Designing a nanobody against UPF0237 protein N3C_1854

Target, UPF0237 protein N3C_1854: MRAVITVIGKDKKGIIASVSSELSNCNINILDISQTILQEYFTMIMLVDLKEMNVNFDELIARLEAKGKELEVSIKAQHEDIFNSMHEI

Starting nanobody, numbered sequentially along its chain: QLQLVESGGGLVQAGGSMRLSCAASGFAFMVEAGWHRQAPGKQRELVAKIFLGRTYLDDSVKGRFTISRDNTKNTVYLQMNSLKVEDTAVYYCAALLLGLEGFASYWGQGTQVTVSS

Predicted structure:
């Protein structure tokens, strides 16, 4: 089971380290990262493996939202399934 | 207001090449993007998509088409080589964009690709 973590907001020191530490505390393995600065905004997408996650998905969302408030960025988590089905018409 | 802007379509002879571009206007990060096509009298079909450098290509275009992206320009490209008459269709860019208020899916207006024999 995989998820996508997305981070967007004003760039500041420590965003990658803080988000990665929170994922590590949840025993989540990071499989892939793409990070870019887009018009002064920090943007990052992470593909993660939830197989050995030590909290449930709702708790993960709550922890990431709290971290996002602390950092003043938006952090979202979505199951990979939503991305696999998005362009079907 | 966010939009996907497609460019690059037109008329090309069979065996030729063409590159389509799709750029997000306004502030939004392309999380996932792809190309669909619809030939006359047929259902719209997924041709290619890209997510974190991971790509999908429909079997009908493998070896001939390539999808790529440039994150600094927030743009996705479809390189079409060895074009065939059956590739004639309206090609639509579709993307999942991440803005400050979350995700939203967008479709371009479509661009005609016509391959003549």
């Amino acid at each position: 089971m995989r998820a996508v973590i997305t981070v967007i907001g004003k760039d500041k020191k420590g965003i990658i380290a803080s988000v990665s530490s929170e994922l590590s505390n949840c025993n989540i393995n990071i499989l892939d990262i793409s990070q870019t600065i887009l018009q002064e905004y920090f943007t990052m997408i992470m593909l993660v493996d939830l197989k050995e996650m030590n909290v449930n998905f709702d708790e993960l969302i709550a922890r990431l939202e709290a971290k996002g408030k602390e950092l003043e960025v938006s952090i979202k988590a979505q199951h990979e399934d939503i991305f696999n089905s998005m362009h079907e018409i | 207001q966010l939009q996907l802007v497609e460019s690059g379509g037109g008329l090309v002879q069979a065996g030729g090449s063409m590159r389509l571009s799709c750029a997000a206007s306004g502030f939004a990060f392309m999380v996932e993007a792809g190309w669909h096509r619809q030939a006359p009298g047929k259902q719209r079909e997924l041709v290619a998509k890209i997510f974190l450098g991971r790509t999908y290509l429909d079997d009908s275009v493998k070896g001939r088409f390539t999808i790529s992206r440039d994150n600094t320009k927030n743009t996705v490209y479809l390189q079409m080589n060895s074009l065939k008459v059956e590739d004639t269709a309206v090609y639509y860019c579709a993307a999942l964009l991440l803005g400050l208020e979350g995700f939203a899916s967008y479709w371009g207006q479509g661009t005609q690709v016509t391959v003549s024999s």

All structures and binding effects here come from computation, not experiment.

Step 1. Would changing binder glutamate 32 to aspartate and lysine 49 to isoleucine weaken or strengthen binding? Prediction: probably neither. Binder Asp32 hydrogen-bonds to target His87, where glutamate only packed, and Ile49 trades a glancing touch on target Asn84 for packing against His87. These contacts bring no net gain, so the starting sequence remains the working design.

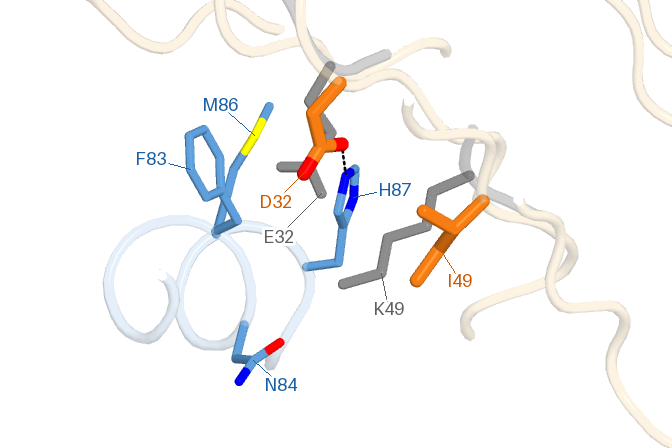
Glutamate 32 to aspartate and lysine 49 to isoleucine, with old side chains gray, new ones orange, and target Phe83, Asn84, Met86 and His87 blue. Dashes in these pictures mark polar contacts in a single prediction; the discussion ignores those that don't recur across predictions.

Step 2. Does changing glycine 53 to serine and glycine 99 to glutamate improve binding? Prediction: yes, greatly. Gly53 in CDR2 has no lasting partner, whereas Ser53 hydrogen-bonds to target Asp32 through both backbone and side chain. Position 99 only grazes target Ile8 either way. Serine seems the likelier contributor, but neither substitution is tested alone. Both are kept.

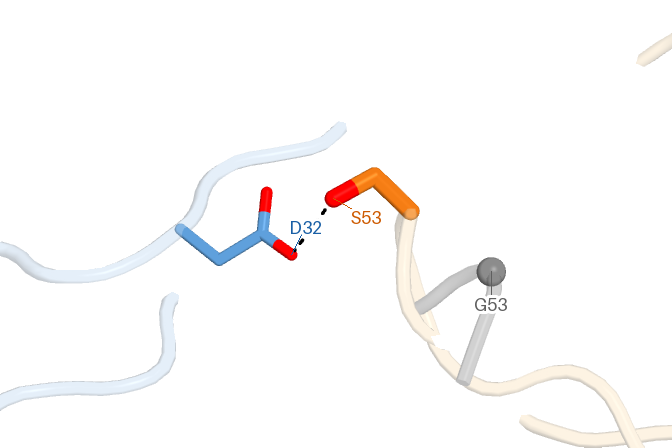
Glycine 53 to serine, beside target Asp32.

Step 3. Is changing alanine 95 to tyrosine and phenylalanine 103 to histidine likely to harm binding? Prediction: yes, likely harmful. Phe103 in CDR3 rests against target Thr6, Phe83 and His87, while the more polar histidine meets Ile82 instead. Tyr95 finds no stable contact that might compensate. The pair is dropped.

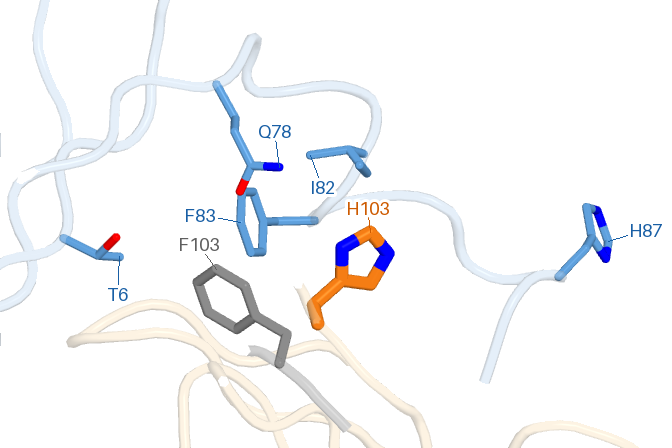
Phenylalanine 103 to histidine, with target Thr6, Ile82, Phe83 and His87.

Step 4. Would binder glutamate 32 to arginine count as affinity maturation? Prediction: yes, affinity improves. Arginine retains the contact with target Ile89, adds packing against Phe83 and hydrogen-bonds to Asn84. Its long stem and polar tip plausibly suit this partly hydrophobic, partly polar patch. Arg32 joins the working design.

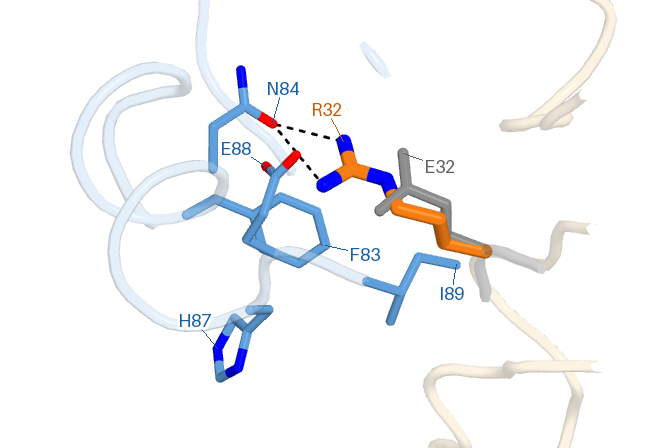
Glutamate 32 to arginine, with target Phe83, Asn84 and Ile89.

Step 5. How does affinity respond to changing valine 31 to isoleucine? Prediction: it holds steady. Both side chains lie against target Ile45, so the extra carbon appears to add little. Val31 stays.

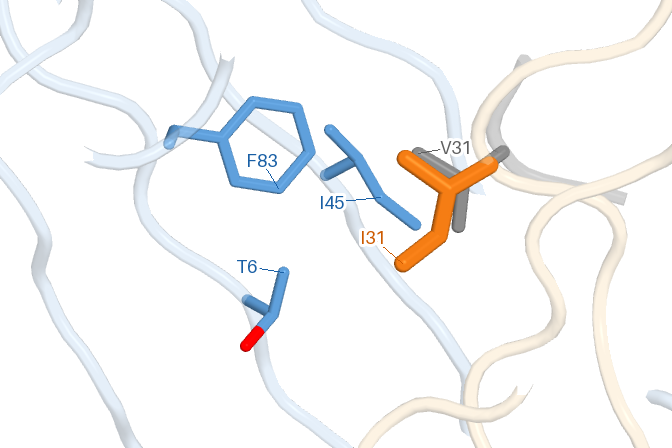
Valine 31 to isoleucine, with target Thr6, Ile45 and Phe83.

Step 6. Where does valine 31 to isoleucine plus arginine 54 to glutamate land relative to the working design? Prediction: on par. Ile31 again meets target Ile45. Glu54 turns a like-charge encounter with target Arg2 into a salt bridge, but sits near the target's negative Glu80, so the effects may cancel. Neither is kept.

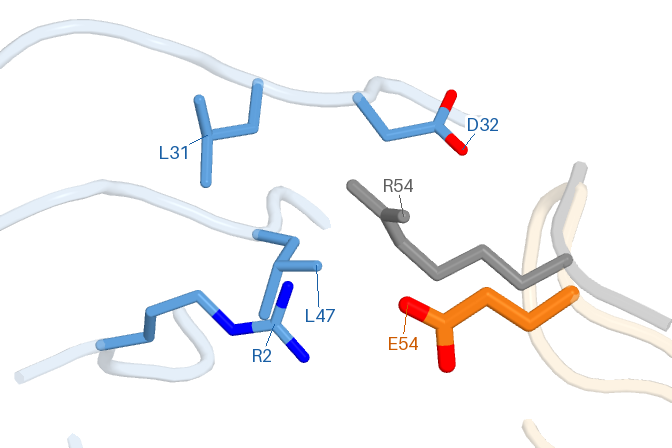
Arginine 54 to glutamate, with target Arg2, Leu31, Asp32 and Leu47.

Step 7. Would changing arginine 32 to serine and phenylalanine 103 to serine make binding weaker or stronger? Prediction: weaker, most likely. Ser32 loses the hydrogen bond to target Asn84 and the packing against Phe83 and Ile89. Ser103 gives up target Thr6, Phe83 and His87, merely brushing Gln78. Both serines seem too short, though their separate costs are unknown. The working design stands.

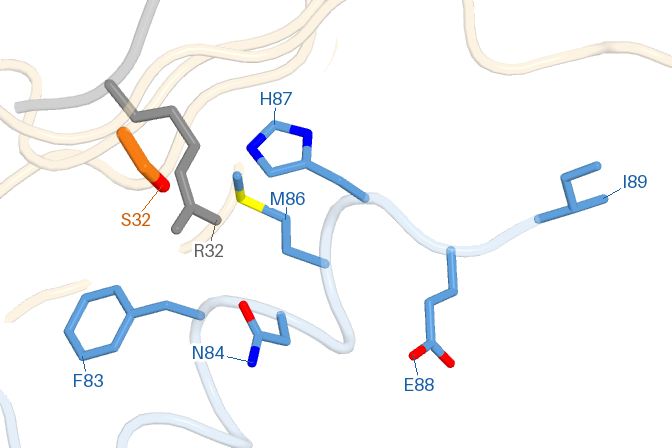
Arginine 32 to serine, with target Phe83, Asn84, His87 and Ile89.

Step 8. Does the nanobody bind better on changing leucine 52 to isoleucine and alanine 94 to valine? Prediction: yes, binding goes up. Ile52 preserves contacts with target Asp32, Ile33, Ser34, Ile45 and Leu47 and adds Met46. Val94 settles against target Ile89, which alanine scarcely reaches. A closer hydrophobic fit at either site could explain the gain, and both carry forward.

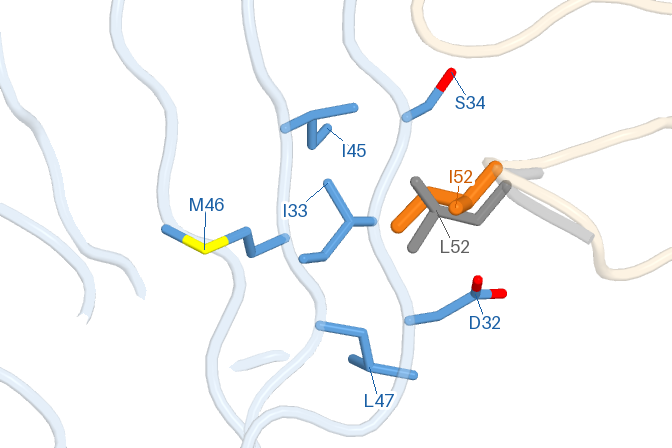
Leucine 52 to isoleucine, with target Asp32 to Ser34 and Ile45 to Leu47.

Step 9. Is arginine 32 to valine likely to hurt binding? Prediction: yes, it probably does. Valine still touches target Phe83 and Ile89 but cannot reproduce arginine's hydrogen bonds, which in the working design reach Asn84 and the His87 backbone. Packing alone appears insufficient, so Arg32 stays.

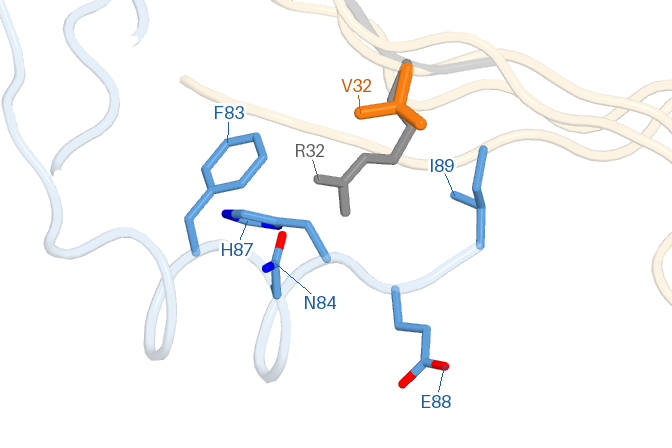
Arginine 32 to valine, with target Phe83, Asn84, His87 and Ile89.

Step 10. Would arginine 32 to tyrosine with leucine 96 to tyrosine mature affinity? Prediction: no, it erodes affinity severely. Tyr32 exchanges arginine's packing and hydrogen bonds for contact with target Met86. Tyr96 keeps target Phe83 but swaps His87 for Met86. Either bulky ring may fit poorly, and both are discarded.

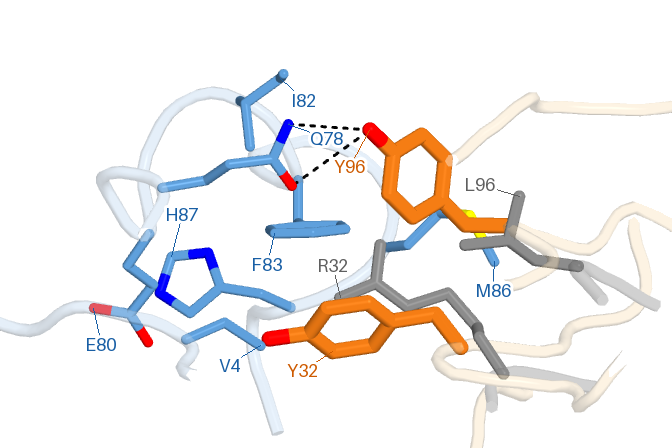
Arginine 32 and leucine 96 each to tyrosine, with target Phe83, Met86 and His87.

Step 11. What happens to affinity with arginine 32 to phenylalanine? Prediction: it falls steeply. Like valine, the ring lies against target Phe83 and Ile89 without bonding to Asn84 or the His87 backbone. Greater hydrophobic bulk seems no replacement for those bonds, and Arg32 is retained.

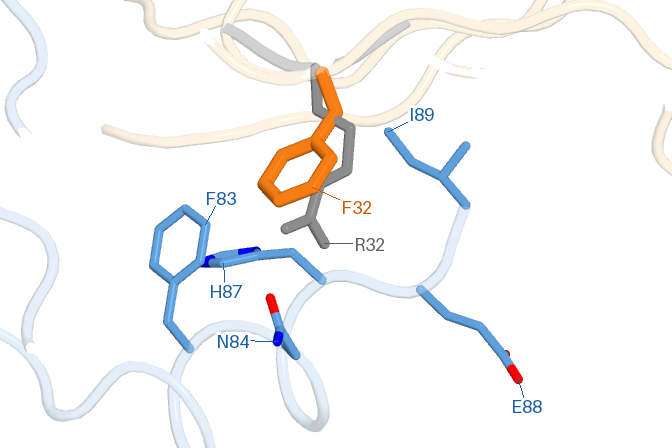
Arginine 32 to phenylalanine, with target Phe83, Asn84, His87 and Ile89.

Step 12. Where does phenylalanine 51 to leucine stand against the working design? Prediction: far below it. Phe51 spans target Val4, Ile45 and Phe83, whereas leucine only skims the latter two. Binder Arg32 also loses its packing against target Phe83. The ring's reach probably matters for bridging the target's strands and helix, and Phe51 stays.

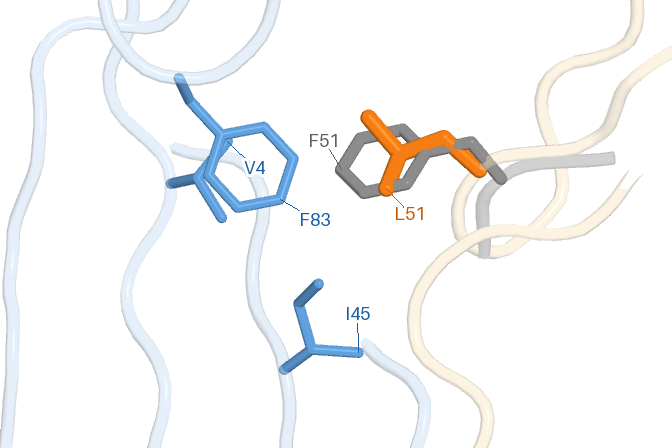
Phenylalanine 51 to leucine, with target Val4, Ile45 and Phe83.

Step 13. Would leucine 96 to serine weaken or strengthen binding? Prediction: much weaker binding, most likely. Serine gains a hydrogen bond to the backbone of target His87 but forfeits leucine's packing against Phe83 and His87. The bond apparently cannot repay the lost nonpolar contact, so Leu96 remains.

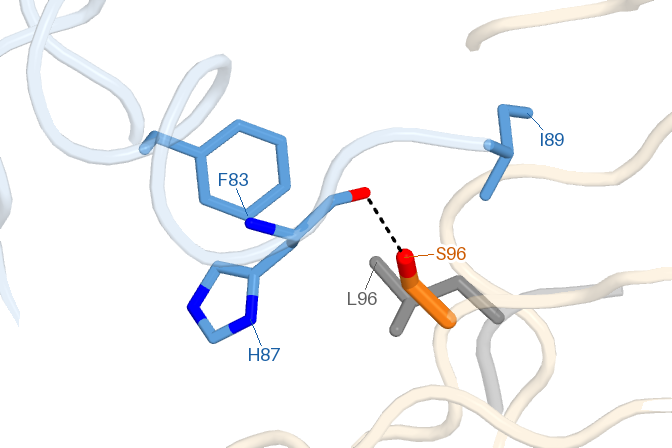
Leucine 96 to serine, with target Phe83, His87 and Ile89.

Step 14. Does alanine 28 to glycine help binding? Prediction: yes, binding goes up. Either residue hardly touches target Leu38, so direct contacts do not explain the gain. Neighboring binder Phe29 picks up target Gln35, perhaps because glycine lets CDR1 settle differently. Gly28 is adopted.

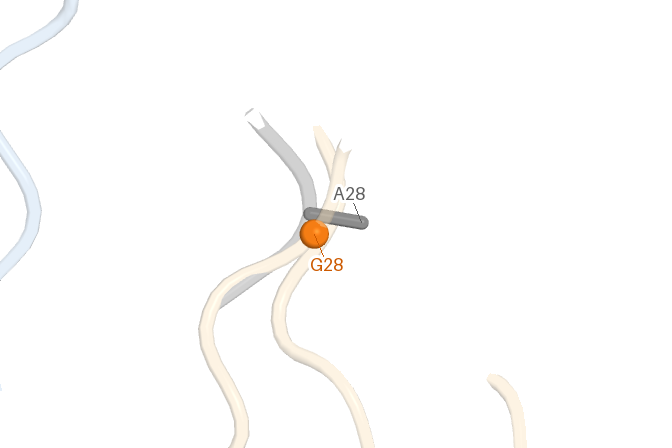
Alanine 28 to glycine, with no target residue near enough to draw.

Step 15. Is changing leucine 96 to isoleucine and phenylalanine 103 to methionine likely to be harmful? Prediction: no, likely neutral. Ile96 keeps target His87 and trades Phe83 for Ile89, while Met103 covers target Thr6, Phe83 and His87 as the ring does. Sizeable hydrophobic replacements seem tolerated together, but the working design is unchanged.

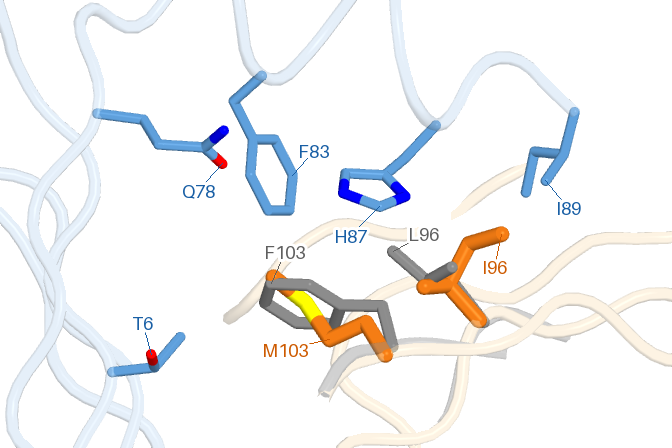
Leucine 96 to isoleucine and phenylalanine 103 to methionine, with target Thr6, Phe83, His87 and Ile89.

Step 16. Would phenylalanine 27 to proline with valine 31 to lysine be affinity-maturing? Prediction: no, affinity drops sharply. Proline loses the ring's contacts with target Ile8, Leu38 and Tyr41. Lys31 still meets target Ile45 and adds hydrogen bonds to Thr36 and Thr43, but brings a charge beside hydrophobic surface. Either substitution could be responsible, and neither is kept.

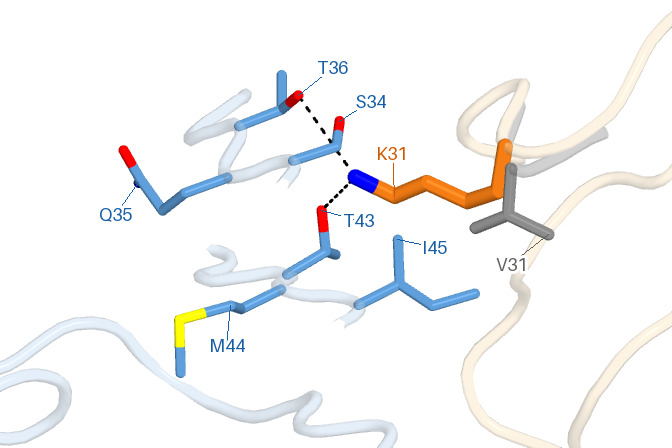
Valine 31 to lysine, with target Thr36, Thr43 and Ile45.

Step 17. How does leucine 100 to valine affect affinity? Prediction: it holds steady. The shorter side chain keeps target Tyr41 and lets go of Ile8, suggesting that this particular contact is dispensable. Leu100 stays.

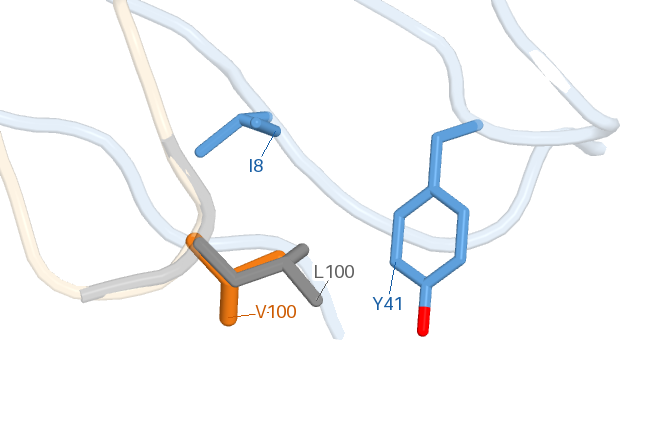
Leucine 100 to valine, with target Ile8 and Tyr41.

The best design overall is the working design from step 14, carrying Gly28, Arg32, Ile52, Ser53, Val94 and Glu99. Its interface is modelled with confidence, and it is predicted to bind far better than the starting nanobody.

Final sequence: QLQLVESGGGLVQAGGSMRLSCAASGFGFMVRAGWHRQAPGKQRELVAKIFISRTYLDDSVKGRFTISRDNTKNTVYLQMNSLKVEDTAVYYCVALLLELEGFASYWGQGTQVTVSS

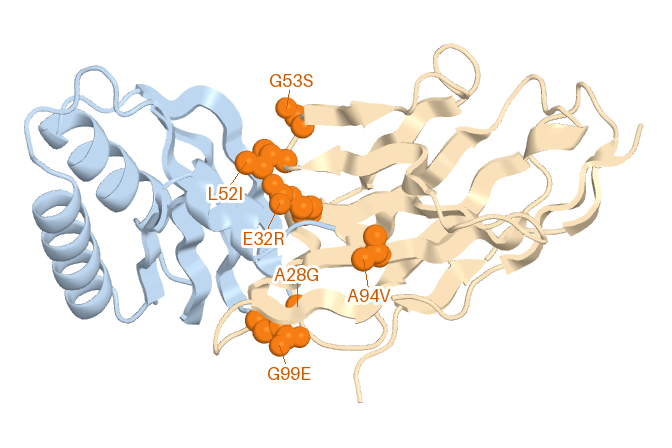
The whole final complex, with the target pale blue, the binder pale orange and side chains that differ from the start as orange spheres.

What does this target want from a binder? The predictions favor broad hydrophobic coverage of its strands and C-terminal region, with well-placed hydrogen bonds. Single substitutions give the clearest evidence: arginine at binder position 32 to bond with target Asn84 and the His87 backbone, phenylalanine at 51 to span target Val4, Ile45 and Phe83, a leucine-like side chain at 96, and glycine at 28.

Paired substitutions suggest, less directly, that the binder benefits from Ser53 bonding to target Asp32, branched hydrophobic residues at 52 and 94, a ring at 27, and phenylalanine or methionine at 103. Conservative changes at binder positions 31 and 100, or a charge reversal at 54, appear to matter little.

The predictions disfavor trading binder Arg32 for packing alone, shrinking Phe51, or putting small polar residues at 96 and probably 103. New hydrogen bonds are not expected to help when they come at the cost of established hydrophobic contact.